Antibody Fv variants against a thiamine-binding protein domain

The target is a thiamine-binding protein domain-containing protein from Actinomycetota, possibly a single domain of it: MVGTMVLSAPQPKVRELCVLLRFLLKHKAGTMLHVEFTIEPFIEGSPGAHVTVAVAAVERFGLKVEFGPFGSSFSVTKEQLPEVIAELMRAAYGNGATYVSVDVGIE

The starting Fv, numbered sequentially along each chain, is: VH: QVQLVQSGAEVKKPGASVKVSCKASGYTFLISHIHWVRQAPGQGLEWMGRIKISNGDTKYAPRLQDRVTMTRDTSTSTVYMELSSLRSEDTAVYYCARWRKTGIDYWGQGTTVTVSS VL: DVVMTQSPLSLPVTLGQPASISCKSSQSLQQFFGDNNLNWFQQRPGQSPRRLIYWGSTRASGVPDRFSGSGSGTDFTLKISRVEAEDVGVYYCMQDLQAPLTFGQGTRLEIK

Here is the predicted structure of the unmutated complex.
Amino acid sequence: MVGTMVLSAPQPKVRELCVLLRFLLKHKAGTMLHVEFTIEPFIEGSPGAHVTVAVAAVERFGLKVEFGPFGSSFSVTKEQLPEVIAELMRAAYGNGATYVSVDVGIE
Amino acid sequence: QVQLVQSGAEVKKPGASVKVSCKASGYTFLISHIHWVRQAPGQGLEWMGRIKISNGDTKYAPRLQDRVTMTRDTSTSTVYMELSSLRSEDTAVYYCARWRKTGIDYWGQGTTVTVSS
Amino acid sequence: DVVMTQSPLSLPVTLGQPASISCKSSQSLQQFFGDNNLNWFQQRPGQSPRRLIYWGSTRASGVPDRFSGSGSGTDFTLKISRVEAEDVGVYYCMQDLQAPLTFGQGTRLEIK
Repeated sequence: MVGTMVLSAPQPKVRELCVLLRFLLKHKAGTMLHVEFTIEPFIEGSPGAHVTVAVAAVERFGLKVEFGPFGSSFSVTKEQLPEVIAELMRAAYGNGATYVSVDVGIE
Repeated sequence: QVQLVQSGAEVKKPGASVKVSCKASGYTFLISHIHWVRQAPGQGLEWMGRIKISNGDTKYAPRLQDRVTMTRDTSTSTVYMELSSLRSEDTAVYYCARWRKTGIDYWGQGTTVTVSS
Repeated sequence: DVVMTQSPLSLPVTLGQPASISCKSSQSLQQFFGDNNLNWFQQRPGQSPRRLIYWGSTRASGVPDRFSGSGSGTDFTLKISRVEAEDVGVYYCMQDLQAPLTFGQGTRLEIK
């Protein structure tokens, strides 16, 4: 549907609402947190189910897990963080993890 | 803006030690890693190791692990790299570099260390 | 250790013409979950290295689109579509699949 906004010039009150809306949307985006995690035992190039199922659990939230030689990481909002960590832990320990580390900080 | 500011140039004798600092600012220091990479004159880049800032865990290149120590001071957002038993082959520019998410993404300005008799 | 081999080591290029740099690794850099742990850095004369490409082909922020990375597994290529004077410097590939992190020998790009 072609938007009716194209057909009308903004009024002063409309401009004020647009500024407020952009402010609220910016603050609604929330604080992003950086999460680093490791799951033991780990065999380079051959991750076990405790790793692969845990990564899948995190990615089911629409998050991308990034992998490196020093651990794995993803970005998440503070609102989502508790449930993501809970599912990460359930998946890891439910599939044979013996140690999990998690570091979290504001991006 | 992200900054990694390193200490100044050093001239050392063989057998001495050198300690280079790298002060970080403009990002969350605690959840990053700092890597050290050196470059001998006219040569390529050699990875020395990294330190995980949150807990101080280190990983060193096997060629250097007997002589290199990395530490951090979270209260000053500073990392230190110490290389002992210096040889002329250790003459190089030493870089600190930030590791975050996708890898090494920002480099300090470099610190020239010259080892000569 | 993963050995990284660049070619050519010296690359004279006419201004405005394309340039291509090869990087080969001694083992696959494709991680278990699919991405390639291969980076490209540029070091201009007298400067610190600057990241150009990560994950084999993803351009870092602020890097001009004339730079592109391609390849997978053990064979990777950095291309510059039209070389500019500011592109003079040494280019390094680096693997970050496993420690120790290792670099190629470098390719010196010069304007002829």

All structures and binding changes here come from computation on predicted interfaces, and none is measured.

The first mutant, with heavy-chain K101→R in CDR-H3, should bind about as avidly as the template, meaning the best design so far, here the starting Fv. The lysine touches target H34, hydrogen-bonds to target S75 and forms a salt bridge with target E107. Arginine keeps the H34 contact but pairs with target E66 instead, apparently an even trade. The template keeps lysine.

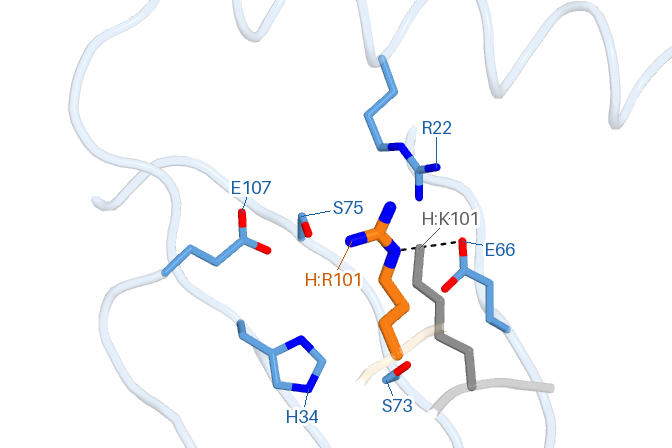
Heavy-chain K101→R is shown near target H34, E66, S75 and E107, with the old side chain gray, the new one orange and target residues blue. The close-ups each come from a single predicted structure, whose polar contacts are dashed; the discussion ignores those that don't recur across predictions.

Predicted binding, given light-chain F32→S in CDR-L1, stays level, and the template is unchanged. The phenylalanine rests against target P47 and T52, whereas serine finds no lasting partner. Light-chain F33 also loses target T52 and V55, and light-chain D35 comes near the like-charged target E66. The contacts do not explain why these changes are tolerated.

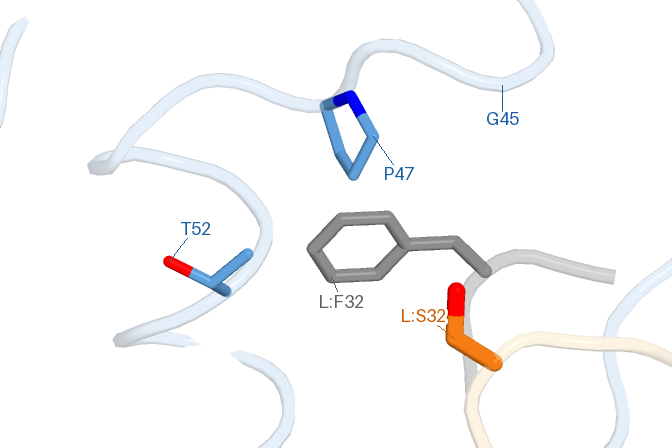
Light-chain F32→S is shown with target G45, P47 and T52.

As long as heavy-chain W99→A is included, the binder is expected to underperform the template. This CDR-H3 tryptophan lies against P69 and F70 in a target loop, which alanine is too short to hold. Light-chain N37 gains a hydrogen bond to the backbone of target F67, but the lost nonpolar contact probably matters more. Tryptophan is retained.

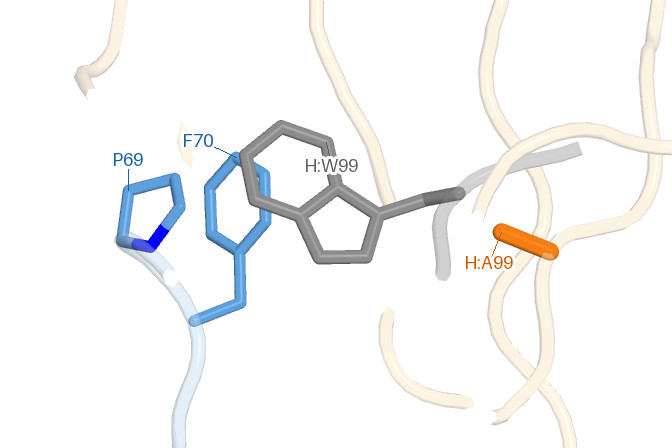
Heavy-chain W99→A is shown with target P69 and F70.

What heavy-chain R50→K produces in the model is essentially unaltered binding. Both CDR-H2 side chains lie against target F70, suggesting that one long, flexible, basic residue can stand in for the other. Heavy-chain I31 also picks up target D103, without evident benefit. Arginine stays.

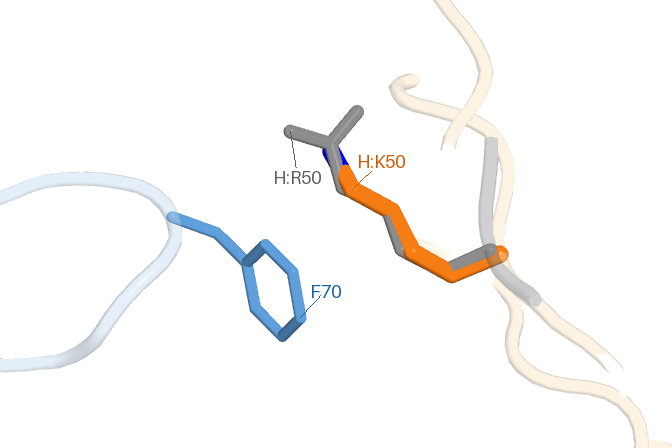
Heavy-chain R50→K is shown beside target F70.

Against the target, the light-chain L97→H mutant is predicted to perform on par with the template. Leucine and histidine alike only graze target E44 and P69 from CDR-L3, so there seems to be little gained or lost. The replacement is not kept.

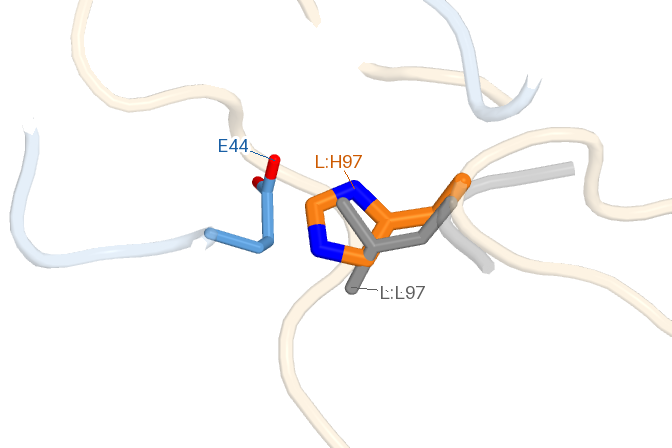
Light-chain L97→H is shown beside target E44.

With heavy-chain T28→V and H35→V in place, both in CDR-H1, the target should be engaged about as well as by the template. Position 28 trades a hydrogen bond to the backbone of target I106 for nonpolar contact with that residue, while position 35 nearly lets go of target F70. Heavy-chain K59 and light-chain A99 lose F70 too, perhaps offset by new contacts elsewhere with target F67, P69 and V104. Neither replacement is carried forward.

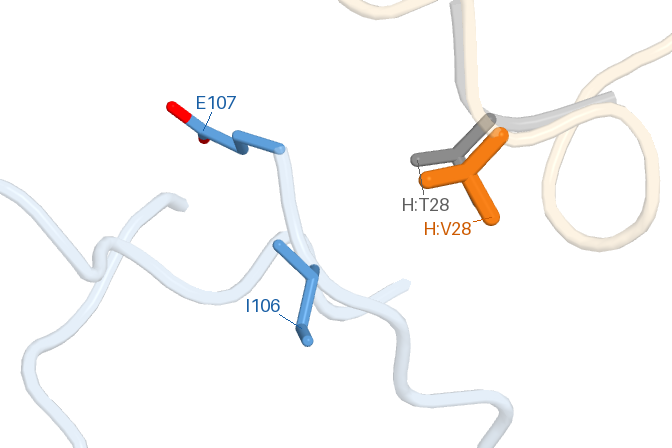
Heavy-chain T28→V is shown with target I106 and E107.

The binder with light-chain D35→L should bind less avidly than the template. The CDR-L1 aspartate forms a salt bridge with target K64. Leucine still touches that lysine but cannot balance its charge, which is the likely cost. Aspartate stays.

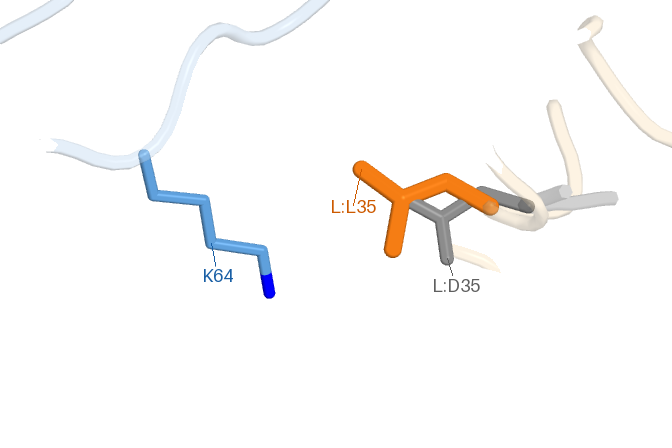
Light-chain D35→L is shown beside target K64.

Computed binding, given light-chain L97→F, rises. Where leucine only skims the target, the larger ring settles against target loop residues E44 and G45, plausibly filling space that neither leucine nor histidine does. The hydrogen bond from light-chain N37 to the target F67 backbone also appears, though it accompanies unimproved mutants as well. This mutant becomes the template.

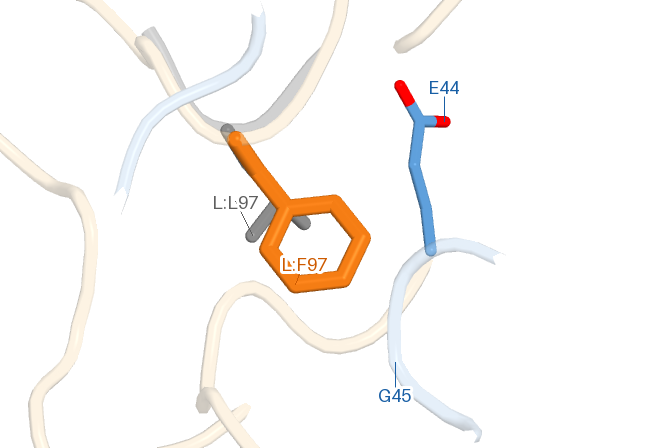
Light-chain L97→F is shown with target E44 and G45.

When heavy-chain W99→V and R100→F are both included, the binder is expected to outbind the template. Valine gives up the tryptophan's contacts with target P69 and F70, while phenylalanine lies against target H34 and E107, where arginine only brushes E107. Heavy-chain H33 also loses target F70, and heavy-chain K101 loses target H34. The new ring may outweigh these losses, but neither replacement is tested alone. Both enter the template.

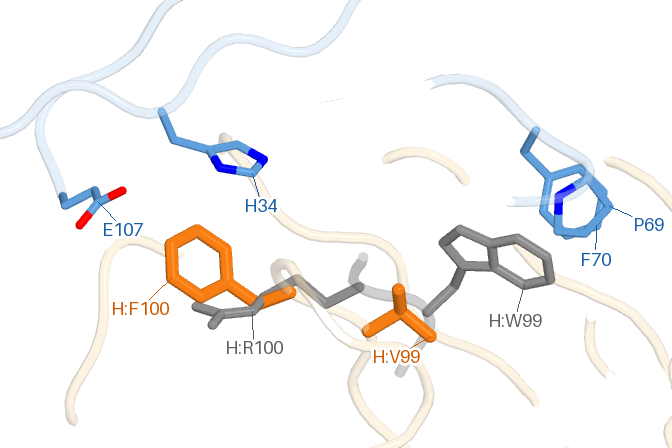
Heavy-chain W99→V and R100→F are shown with target H34, P69, F70 and E107.

What heavy-chain I31→S and R50→A produce together is weaker predicted binding. In CDR-H1, serine keeps target H34 but exchanges target G105 and E107 for a hydrogen bond to the target I106 backbone. Alanine still touches target F70, yet the pose shifts: heavy-chain H33, K52 and D57 meet that ring as heavy-chain W47 and light-chain A99 leave it. Heavy-chain F100 also loses target H34. The cost cannot be assigned to either replacement, and neither is kept.

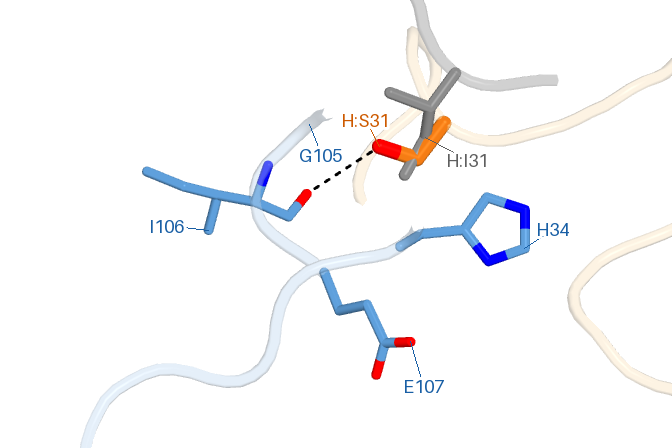
Heavy-chain I31→S is shown with target H34, G105, I106 and E107.

The heavy-chain I31→T mutant performs on par with the template in the model. Of the isoleucine's partners, target H34, G105 and E107, threonine keeps only G105. A new hydrogen bond from heavy-chain T28 to the target E107 backbone may compensate. Isoleucine remains.

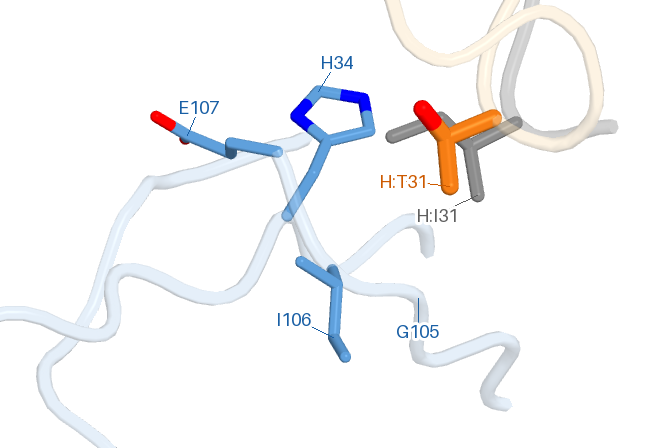
Heavy-chain I31→T is shown with target H34, G105, I106 and E107.

With heavy-chain I31→L in place, the target is predicted to be engaged as well as by the template. Leucine keeps target H34 and G105, although both this position and heavy-chain F100 lose target E107. The exact shape of the side chain seems to matter little here, and the template stands.

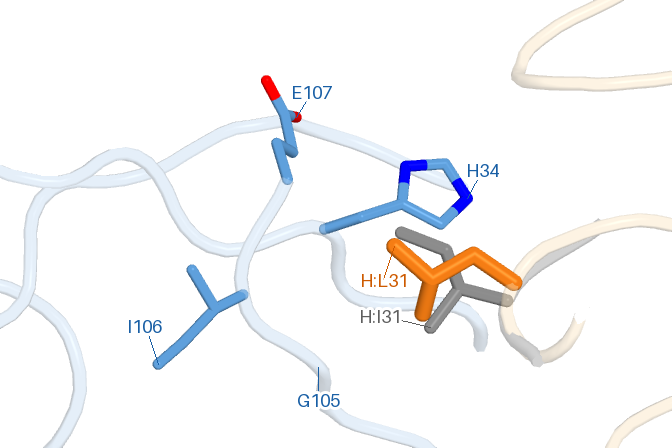
Heavy-chain I31→L is shown with target H34, G105, I106 and E107.

The binder with heavy-chain S54→F and F100→Y should bind less avidly than the template. In CDR-H2, phenylalanine cannot make the serine's hydrogen bond to target D103 and hardly reaches it. Tyrosine keeps only glancing contact with target H34 and E107, and heavy-chain H33 fits less closely against target E36. Either replacement could be responsible, and both are set aside.

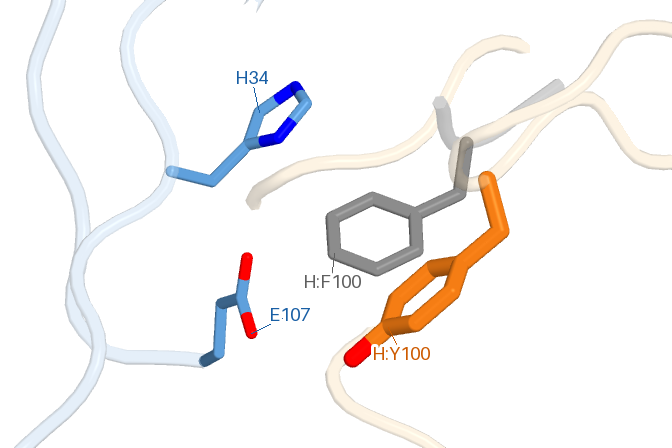
Heavy-chain F100→Y is shown with target H34 and E107.

Modelled binding, given light-chain Q31→H in CDR-L1, stays level. Glutamine and histidine both rest against target F67, so the ring appears to add nothing that the amide side chain does not already supply. Glutamine stays.

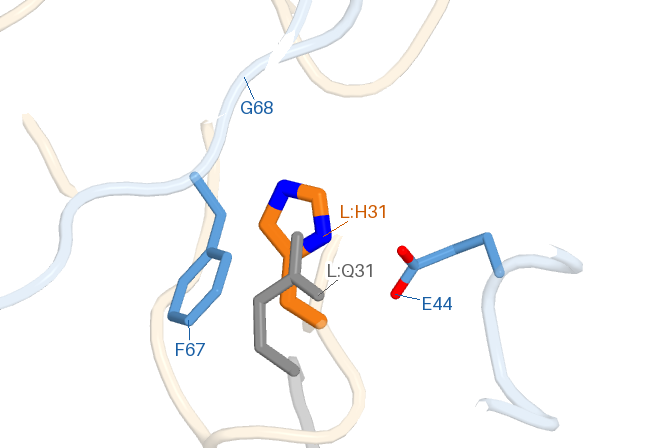
Light-chain Q31→H is shown with target E44, F67 and G68.

As long as it carries heavy-chain R50→V, the binder is expected to underperform the template. Valine touches target P69 as well as F70, but its surroundings rearrange much as in the mutant with alanine here. Heavy-chain H33, K52 and D57 close on target F70, while heavy-chain H33, W47 and F100 lose close contact with target E36, F70 and H34, respectively. A short side chain may unsettle the wider interface. Arginine is retained.

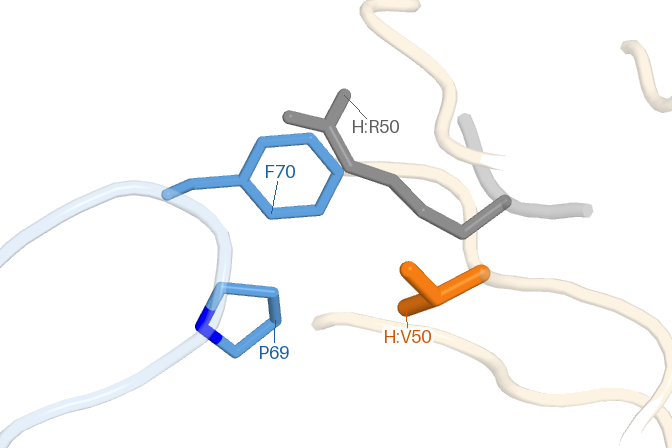
Heavy-chain R50→V is shown with target P69 and F70.

What heavy-chain R50→W produces is weaker computed binding, leaving the template unchanged. Tryptophan meets target F70 just as arginine does, so the contacts offer no explanation. Since only lysine is tolerated among the replacements tried, flexible length or positive charge may matter more than bulk.

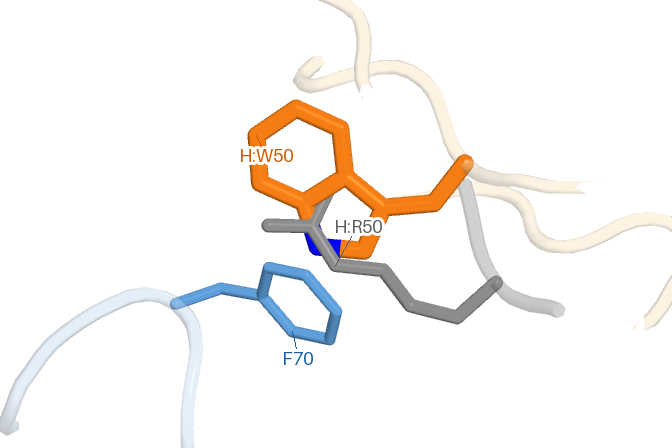
Heavy-chain R50→W is shown beside target F70.

Against the target, the light-chain F33→N mutant is predicted to perform better than the template. The CDR-L1 phenylalanine contacts target T52, V55 and F67, and its backbone hydrogen-bonds to target R15. Asparagine keeps only F67, but neighboring light-chain F32 now reaches target V55 and F67. One ring may fit this patch of helix and strand better than two adjacent ones. This mutant becomes the template.

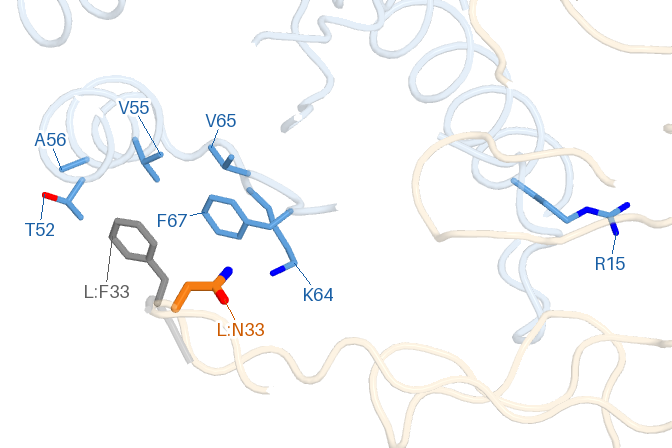
Light-chain F33→N is shown with target residues including R15, T52, V55 and F67.

With heavy-chain F100→T in place, the target should be engaged less well than by the template. Threonine makes no persistent contact where the ring meets target H34 and E107, and heavy-chain K101 loses its salt bridge to E107. The phenylalanine therefore seems both to supply contact and to help position its neighbor, and it is kept.

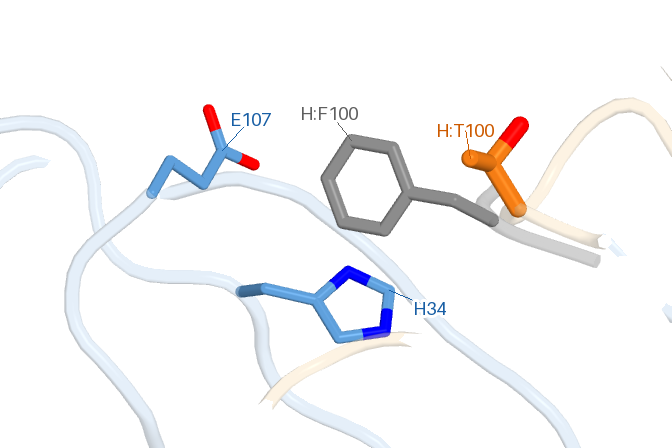
Heavy-chain F100→T is shown with target H34 and E107.

The best design overall carries heavy-chain W99→V and R100→F with light-chain F33→N and L97→F. It is predicted to bind far better than the starting Fv, and its interface is modelled with confidence.

Its sequence is: VH: QVQLVQSGAEVKKPGASVKVSCKASGYTFLISHIHWVRQAPGQGLEWMGRIKISNGDTKYAPRLQDRVTMTRDTSTSTVYMELSSLRSEDTAVYYCARVFKTGIDYWGQGTTVTVSS VL: DVVMTQSPLSLPVTLGQPASISCKSSQSLQQFNGDNNLNWFQQRPGQSPRRLIYWGSTRASGVPDRFSGSGSGTDFTLKISRVEAEDVGVYYCMQDFQAPLTFGQGTRLEIK

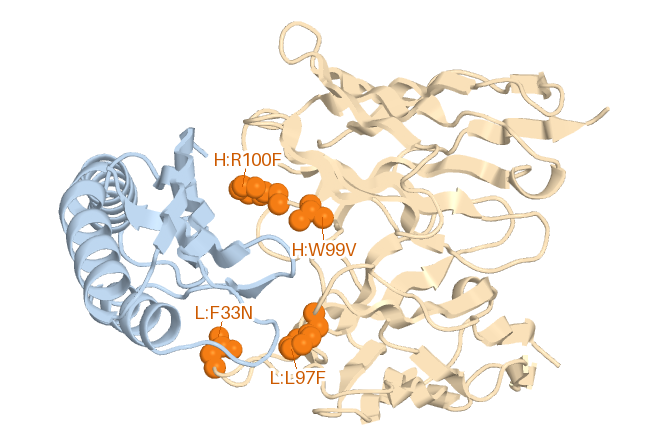
The whole final complex is shown with the target pale blue, the binder pale orange and the side chains that differ from the start as orange spheres.

For this target, the predictions favor well-placed aromatic rings supported by complementary charges. They favor phenylalanine at heavy-chain 100, against target H34 and E107, and at light-chain 97, against the target loop at G45. Light-chain 35 does better with an acid facing target K64. Heavy-chain 50 prefers a long, basic side chain beside target F70, which heavy-chain W47 and K59 and light-chain A99 and L101 also surround. At light-chain 33, the smaller, polar asparagine is favored, with light-chain F32 covering the nearby nonpolar patch.

The final model also places heavy-chain H33, K52 and S54 at the acidic target pair E36 and D103, though none of these is varied alone. There is predicted latitude for threonine or leucine at heavy-chain 31, arginine at heavy-chain 101 and histidine at light-chain 31. Serine at light-chain 32 is tolerated beside light-chain F33 but untested beside asparagine.

The predictions argue against leucine at light-chain 35, valine or tryptophan at heavy-chain 50, threonine at heavy-chain 100, and the heavy-chain pairs I31→S with R50→A and S54→F with F100→Y. They also discourage shrinking heavy-chain W99 on its own: a small residue there is favored only in the company of phenylalanine at heavy-chain 100.